The binder covered a mostly helical surface of serine acetyltransferase from Lachnospiraceae, where aromatic and aliphatic side chains lay alongside several lysines and an arginine. Nothing was measured at the bench: every structure and outcome described here came from a predictive model.

Target sequence: MFDIIKTDYARSTKRKWSIVNYFLLCFSSKGVAAVKDYRFSNWLYRKKLFILAKIIQNRNIKKHGCDIGYNAKIDEGFAIGHPVGIVITGEATIGKNCTIMSNVTIGAKEGQNEGVPIIKNQVYIGTGAKILGKCTIEDNVTIGANAVVLKNVTANKIAVGVPANEK

Starting minibinder, 70 residues: METEDEREQREILEGLRRESPELYELVLAFREELAENGFLSLFDFAEEIELPEQFEDEEEFVFFVLGNFL

Predicted complex (target, then binder):
Amino acid sequence: MFDIIKTDYARSTKRKWSIVNYFLLCFSSKGVAAVKDYRFSNWLYRKKLFILAKIIQNRNIKKHGCDIGYNAKIDEGFAIGHPVGIVITGEATIGKNCTIMSNVTIGAKEGQNEGVPIIKNQVYIGTGAKILGKCTIEDNVTIGANAVVLKNVTANKIAVGVPANEK
Amino acid sequence: METEDEREQREILEGLRRESPELYELVLAFREELAENGFLSLFDFAEEIELPEQFEDEEEFVFFVLGNFL
């Protein structure tokens, strides 16, 4: 738990790591606090404390407007700029050093491309973007604000529009 | 009158009691230690207990308590 949280912390500040400094940062940054609640909920899930994992996920919704499934697999260095309106399905996978903004949805899609998104490393997801269904967002991709992503995006590209196309 | 923060803490504690009674009792002991001897004593108190197997060290346990129950 600590190693992942230390990498999240390092994404948000240059201050030396300490437990006290981390909770001070959570107090001053709702984005950091929302990541904290996800990390605790996921750790509880992995320790098989499922009732408590759900309760902490619900706390994240109540306090931050941020709904991240406790079983989502989000790698180290995760950053949320503004947590309001975020929805991430518990089946999603998100790689290292990703950043998401407000009102982002990462979710399952019914029908065609049934499944959930896989997001690789160093991905930036702009406010209001929707990433839906079975698709892979490769390394170092930028998803533009309000983009609706329904298919794969190749590494180092920018995806924009409704439906989104890479550039 | 119960504040929103107090209600949240009670809900979390009740969920913990249901799911892991042993951990629940340990968390209550830590809350009492905080109330009696202050924040800094929690680190010393954690070193003197038998850690639940879910936790790798005393710092991790104190971090868990601070993040969820205080």

At the outset, binder helix 1 ran along the target between Leu49 and Lys63. Helix 4 set Phe63 and Phe64 against hydrophobic target residues including Phe2, Phe23 and Trp43, with further contacts from helix 3 and a loop. Each round was built on, and compared with, the best design so far, called the parent sequence.

Round 1 made E8R in helix 1, which was predicted to impair binding. Binder Glu8 had formed a salt bridge with target Lys63, whereas the variant could not be placed reliably. Arginine may have been repelled by this basic part of the target. The mutation was dropped.

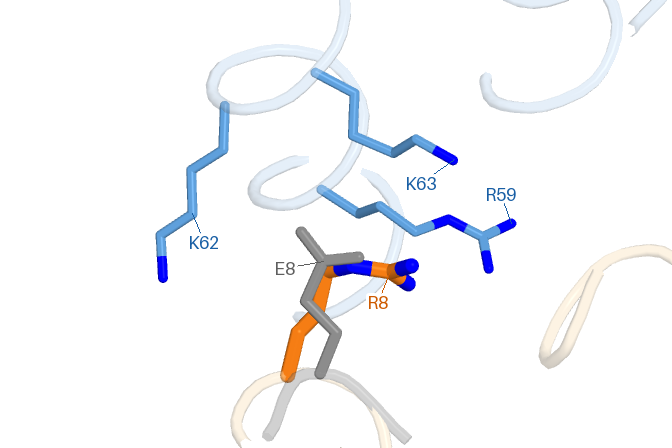
E8R near target Arg59, Lys62 and Lys63, with the old side chain gray, the new one orange and target residues blue. The close-ups each come from a single predicted structure, whose polar contacts are dashed; only those that persist from model to model count as bonds in the text.

Round 2 combined E11R and E60D, and the modelled interaction got weaker. In the parent sequence, Glu11 of helix 1 paired with target Lys62, and Glu60 of helix 4 grazed target Met1, Phe2 and Trp43. No dependable arrangement emerged for the variant, and the pair was discarded without either mutation being singled out.

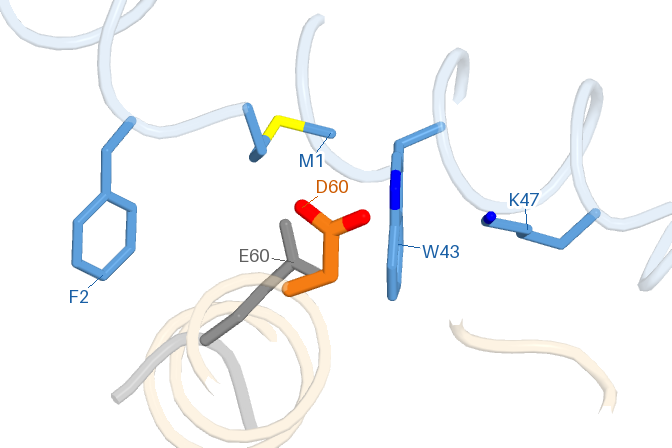
E60D beside target Met1, Phe2, Trp43 and Lys47.

In round 3, E19D in helix 1 left predicted binding about the same. The shorter aspartate stopped packing against target Phe50 but preserved the hydrogen bonds to the backbone of Phe50, Ile51 and Leu52. Either length of acidic side chain apparently served, and the parent sequence kept Glu19.

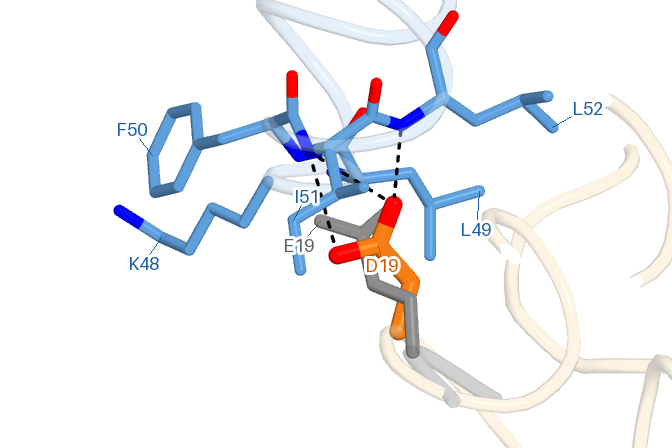
E19D at the target segment from Lys48 to Leu52.

Round 4 introduced G67A in helix 4 and was predicted to stabilize the complex. Alanine retained glycine's backbone hydrogen bond to target Arg59 and added packing against Phe40. Binder Leu70 also reached target Phe23 and Lys36, although Phe63 and Asn68 of the binder gave up some contacts. The added methyl group and alanine's greater preference for helices were both plausible causes. G67A was carried forward.

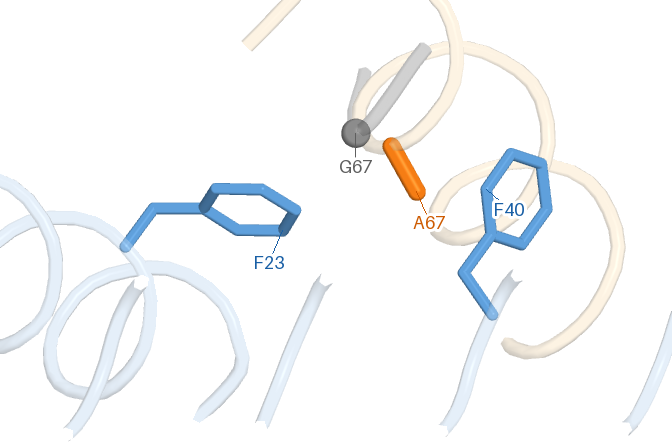
G67A with target Phe23 and Phe40.

With L40A in round 5, the modelled interface deteriorated sharply. Binder Leu40, in helix 3, had no persistent contact with the target, so contacts did not explain why the variant lacked a convincing bound position. The leucine may have supported the binder's own fold, and it was retained.

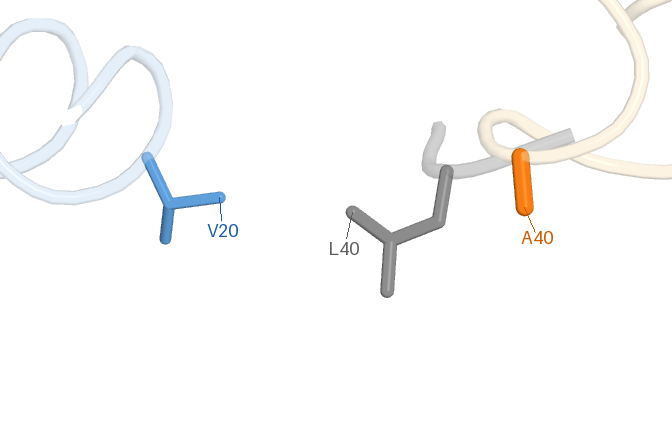
L40A with target Val20.

Round 6 paired I12L with F63Y, a combination expected to hurt badly. Binder Ile12 in helix 1 had only skimmed the target around Ile55, while Phe63 nestled among target Met1, Phe2, Ile5, Tyr22 and Phe23. The variant's placement was uncertain. A hydroxyl could be costly in that nonpolar pocket, but I12L might also have contributed. Neither was kept.

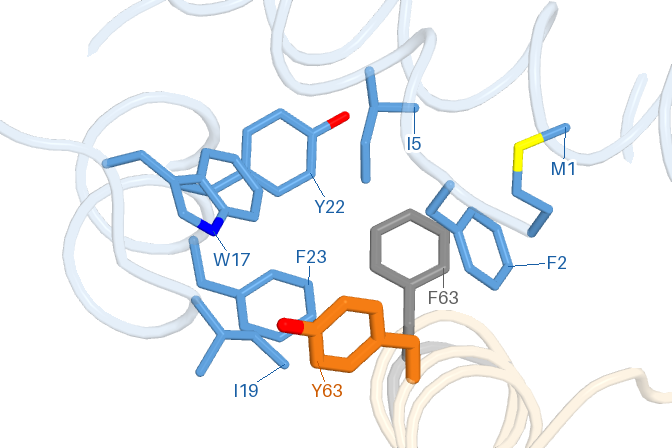
F63Y among target residues including Met1, Phe2, Ile5, Tyr22 and Phe23.

Round 7, E8P with F63I, was predicted to destabilize the complex severely. Binder Glu8 had contacted target Arg59 and Lys63, and Phe63 had occupied its pocket; the new contacts could not be assigned. Proline could have disrupted helix 1, and branched isoleucine could have fitted poorly in place of a flat ring. These effects were not separable, and the parent sequence stood.

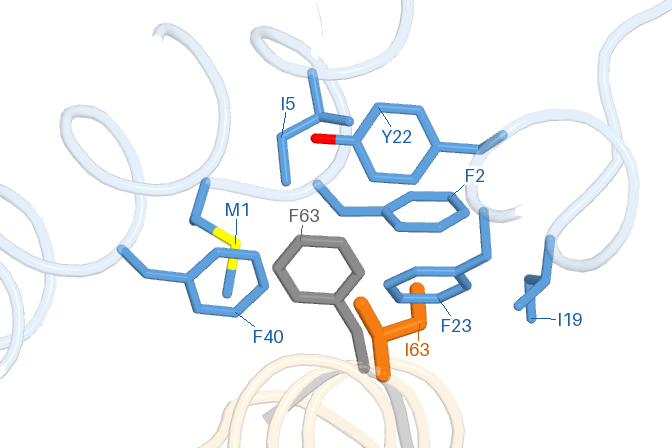
F63I among target residues including Phe2, Ile19, Tyr22, Phe23 and Phe40.

In round 8, N68I in helix 4 made the modelled interaction much stronger. Like asparagine, isoleucine lay against target Phe40 and hydrogen-bonded to Arg59 through its backbone. Binder Ile12 gained contact with target Ile55, while binder Glu59 lost target Ile19. Since position 68 kept its partners, the likely benefit was a nonpolar side chain better matched to the aromatic ring. N68I joined the parent sequence.

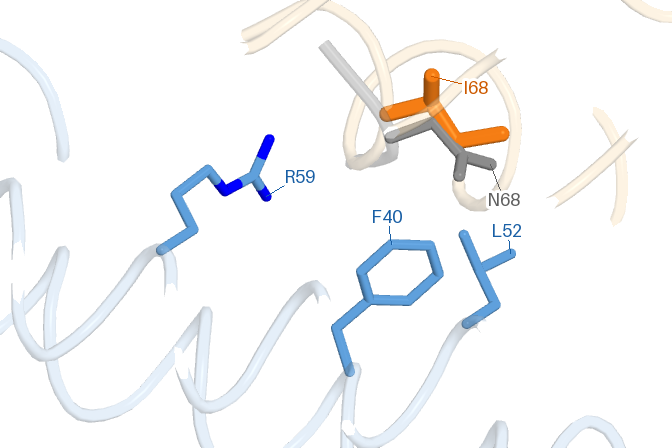
N68I beside target Phe40, Leu52 and Arg59.

Round 9 brought G15F and E60L, which together were predicted to impair binding greatly. Binder Gly15 in helix 1 had lightly touched target Ile51 and Ile55, and Glu60 had rested on target Trp43. The variant gave no trustworthy complex. There may have been no room for a ring at position 15, though E60L could not be cleared. Both were set aside.

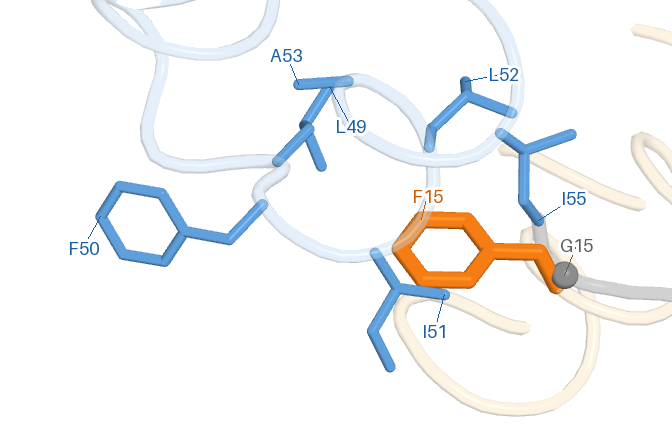
G15F, overlaid on the earlier design's pose, near target residues including Ile51, Leu52 and Ile55.

E8Q, in round 10, was expected to help. By then binder Glu8 leaned on target Arg59 without its earlier salt bridge, and glutamine did the same, so the contacts offered no explanation. Considered alongside E8R, the result suggested that this site suited a neutral polar side chain better than a long positive one. Gln8 was adopted.

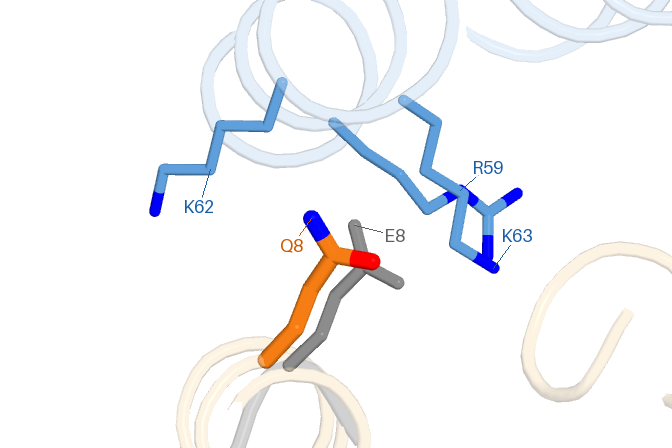
E8Q near target Arg59, Lys62 and Lys63.

Round 11 tested F39Y in helix 3, and the modelled interaction was essentially unchanged. Both rings lay against target Val20, with no evident role for the added hydroxyl. The parent sequence was left as it was.

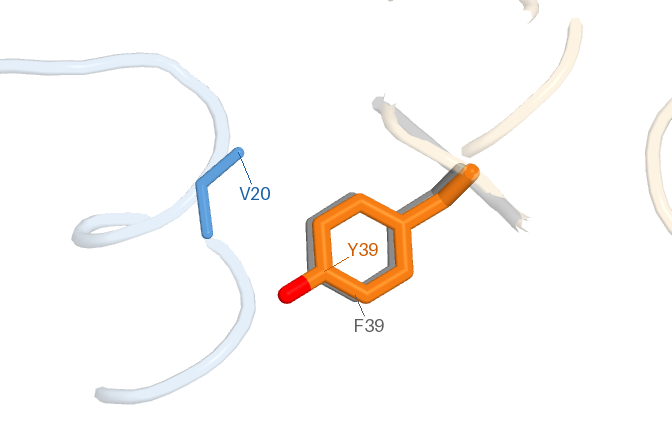
F39Y next to target Val20.

Round 12 joined F39V to E59D, and the modelled interface improved. The smaller Val39 lost steady contact with target Val20, which binder Phe43 now covered. In helix 4, Asp59 kept glutamate's contact with target Phe2 and added Ile19. Either rearrangement could have produced the gain, and both mutations went forward.

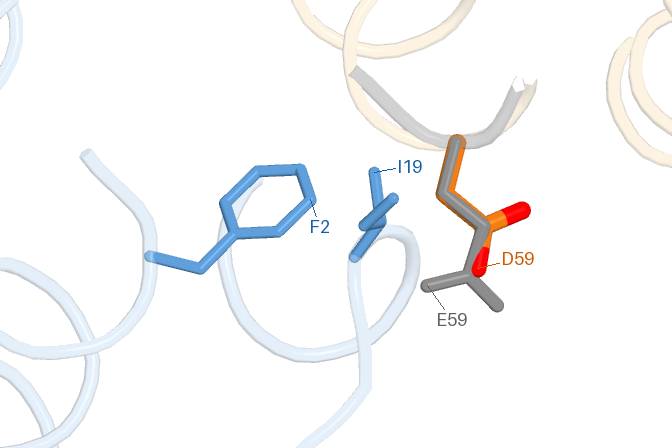
E59D with target Phe2 and Ile19.

In round 13, E19M was predicted to destabilize the complex. Methionine packed against target Leu49, Ile51 and Leu52, but glutamate's hydrogen bonds to the target backbone were gone. As aspartate had kept those bonds at no cost, a carboxylate accepting hydrogen bonds from backbone amides seemed more valuable than nonpolar packing alone. Binder Glu19 stayed.

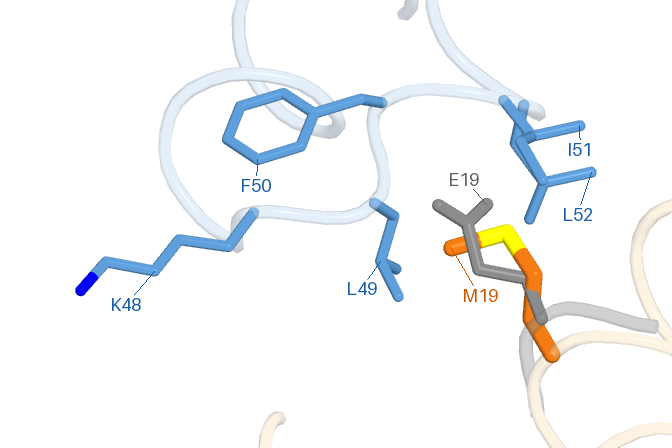
E19M at target Lys48, Leu49, Phe50, Ile51 and Leu52.

Round 14 placed F55N in the loop before helix 4, and the modelled interaction became far weaker. Binder Phe55 had packed against target Trp43, whereas asparagine found no lasting partner. Binder Phe43, Asp59 and Glu60 lost contacts too, suggesting that the ring also helped position its surroundings. The mutation was rejected.

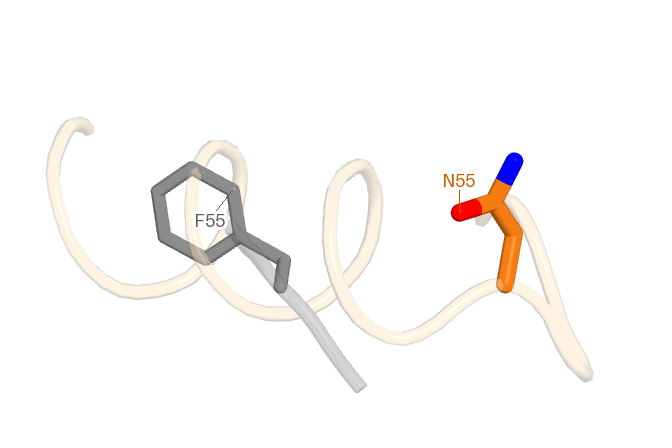
F55N, with the old binder overlaid on the new pose and no target residue near enough to draw.

E11K, in round 15, was expected neither to help nor to hurt appreciably. It replaced the salt bridge to target Lys62 with neighbouring positive charges, and binder Glu19 stopped packing on target Phe50. The bridge therefore seemed to contribute little. This cast some suspicion on E60D in round 2, although that round used arginine and a different parent sequence. Glu11 was retained.

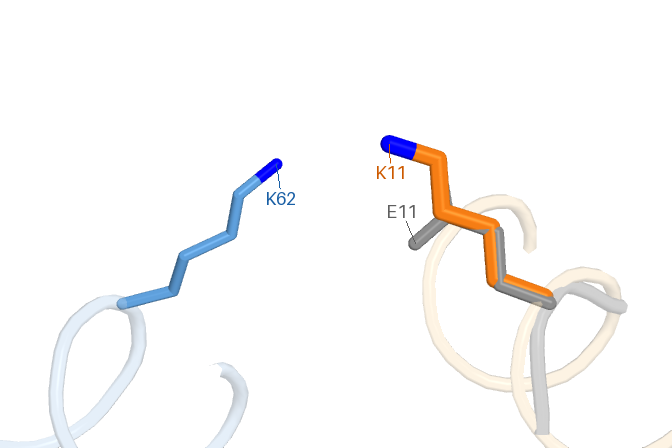
E11K beside target Lys62.

Round 16 made I68E, which was predicted to impair binding severely. Binder Ile68 had covered target Phe40 while its backbone bonded to Arg59; with glutamate, no reliable binding position was found. Despite the nearby arginine, a charge against the aromatic ring was probably unfavorable, consistent with isoleucine also outperforming asparagine. Ile68 remained.

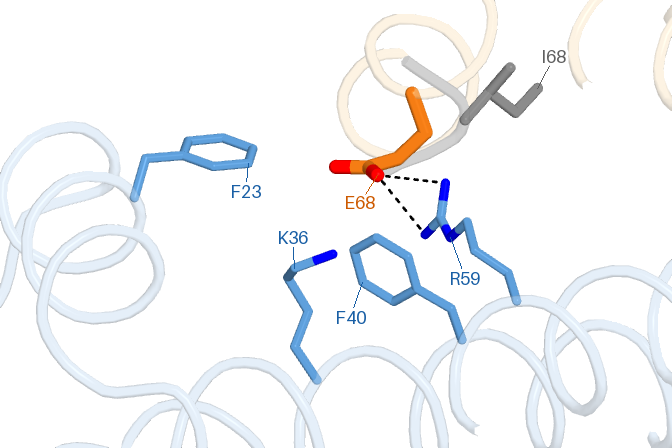
I68E with target Phe23, Lys36, Phe40 and Arg59.

The best design overall was the one from round 12, carrying E8Q, F39V, E59D, G67A and N68I. Its interface was modelled with confidence, and its predicted binding was far better than that of the starting design.

Final sequence: METEDERQQREILEGLRRESPELYELVLAFREELAENGVLSLFDFAEEIELPEQFEDEDEFVFFVLAIFL

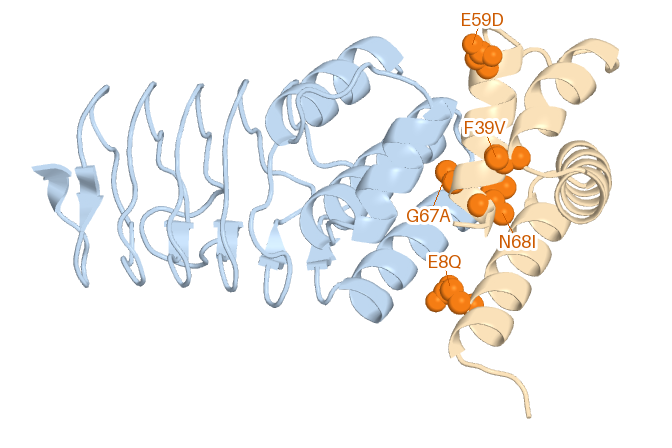
The whole final complex, with the target pale blue, the binder pale orange and side chains that differ from the start as orange spheres.

Taken together, the predictions favored a binder that met the target's aromatic residues with a nonpolar face of helix 4. The clearest gains there came from alanine at binder position 67 and isoleucine at 68, both against target Phe40. Binder Phe63 filled the pocket around target Phe2 and Phe23, though it was changed only in paired mutations, and binder Phe64 contacted target Phe40 and Trp43 but was never varied. Elsewhere on the binder, the predictions favored phenylalanine at 55 against target Trp43, glutamate or aspartate at 19 for the target backbone from Phe50 to Leu52, and glutamine at 8 beside target Arg59. Val39 and Asp59 were favored as a pair, while the salt bridge from position 11 appeared dispensable.

The predictions argued against arginine at binder position 8, loss of the carboxylate at 19, a small polar residue at 55, an acid at 68, and trimming Leu40, even though it made no steady target contact. Proline at 8, a bulky ring at 15, and replacements at 12, 60 or 63 also warranted caution, on the weaker evidence of paired mutations.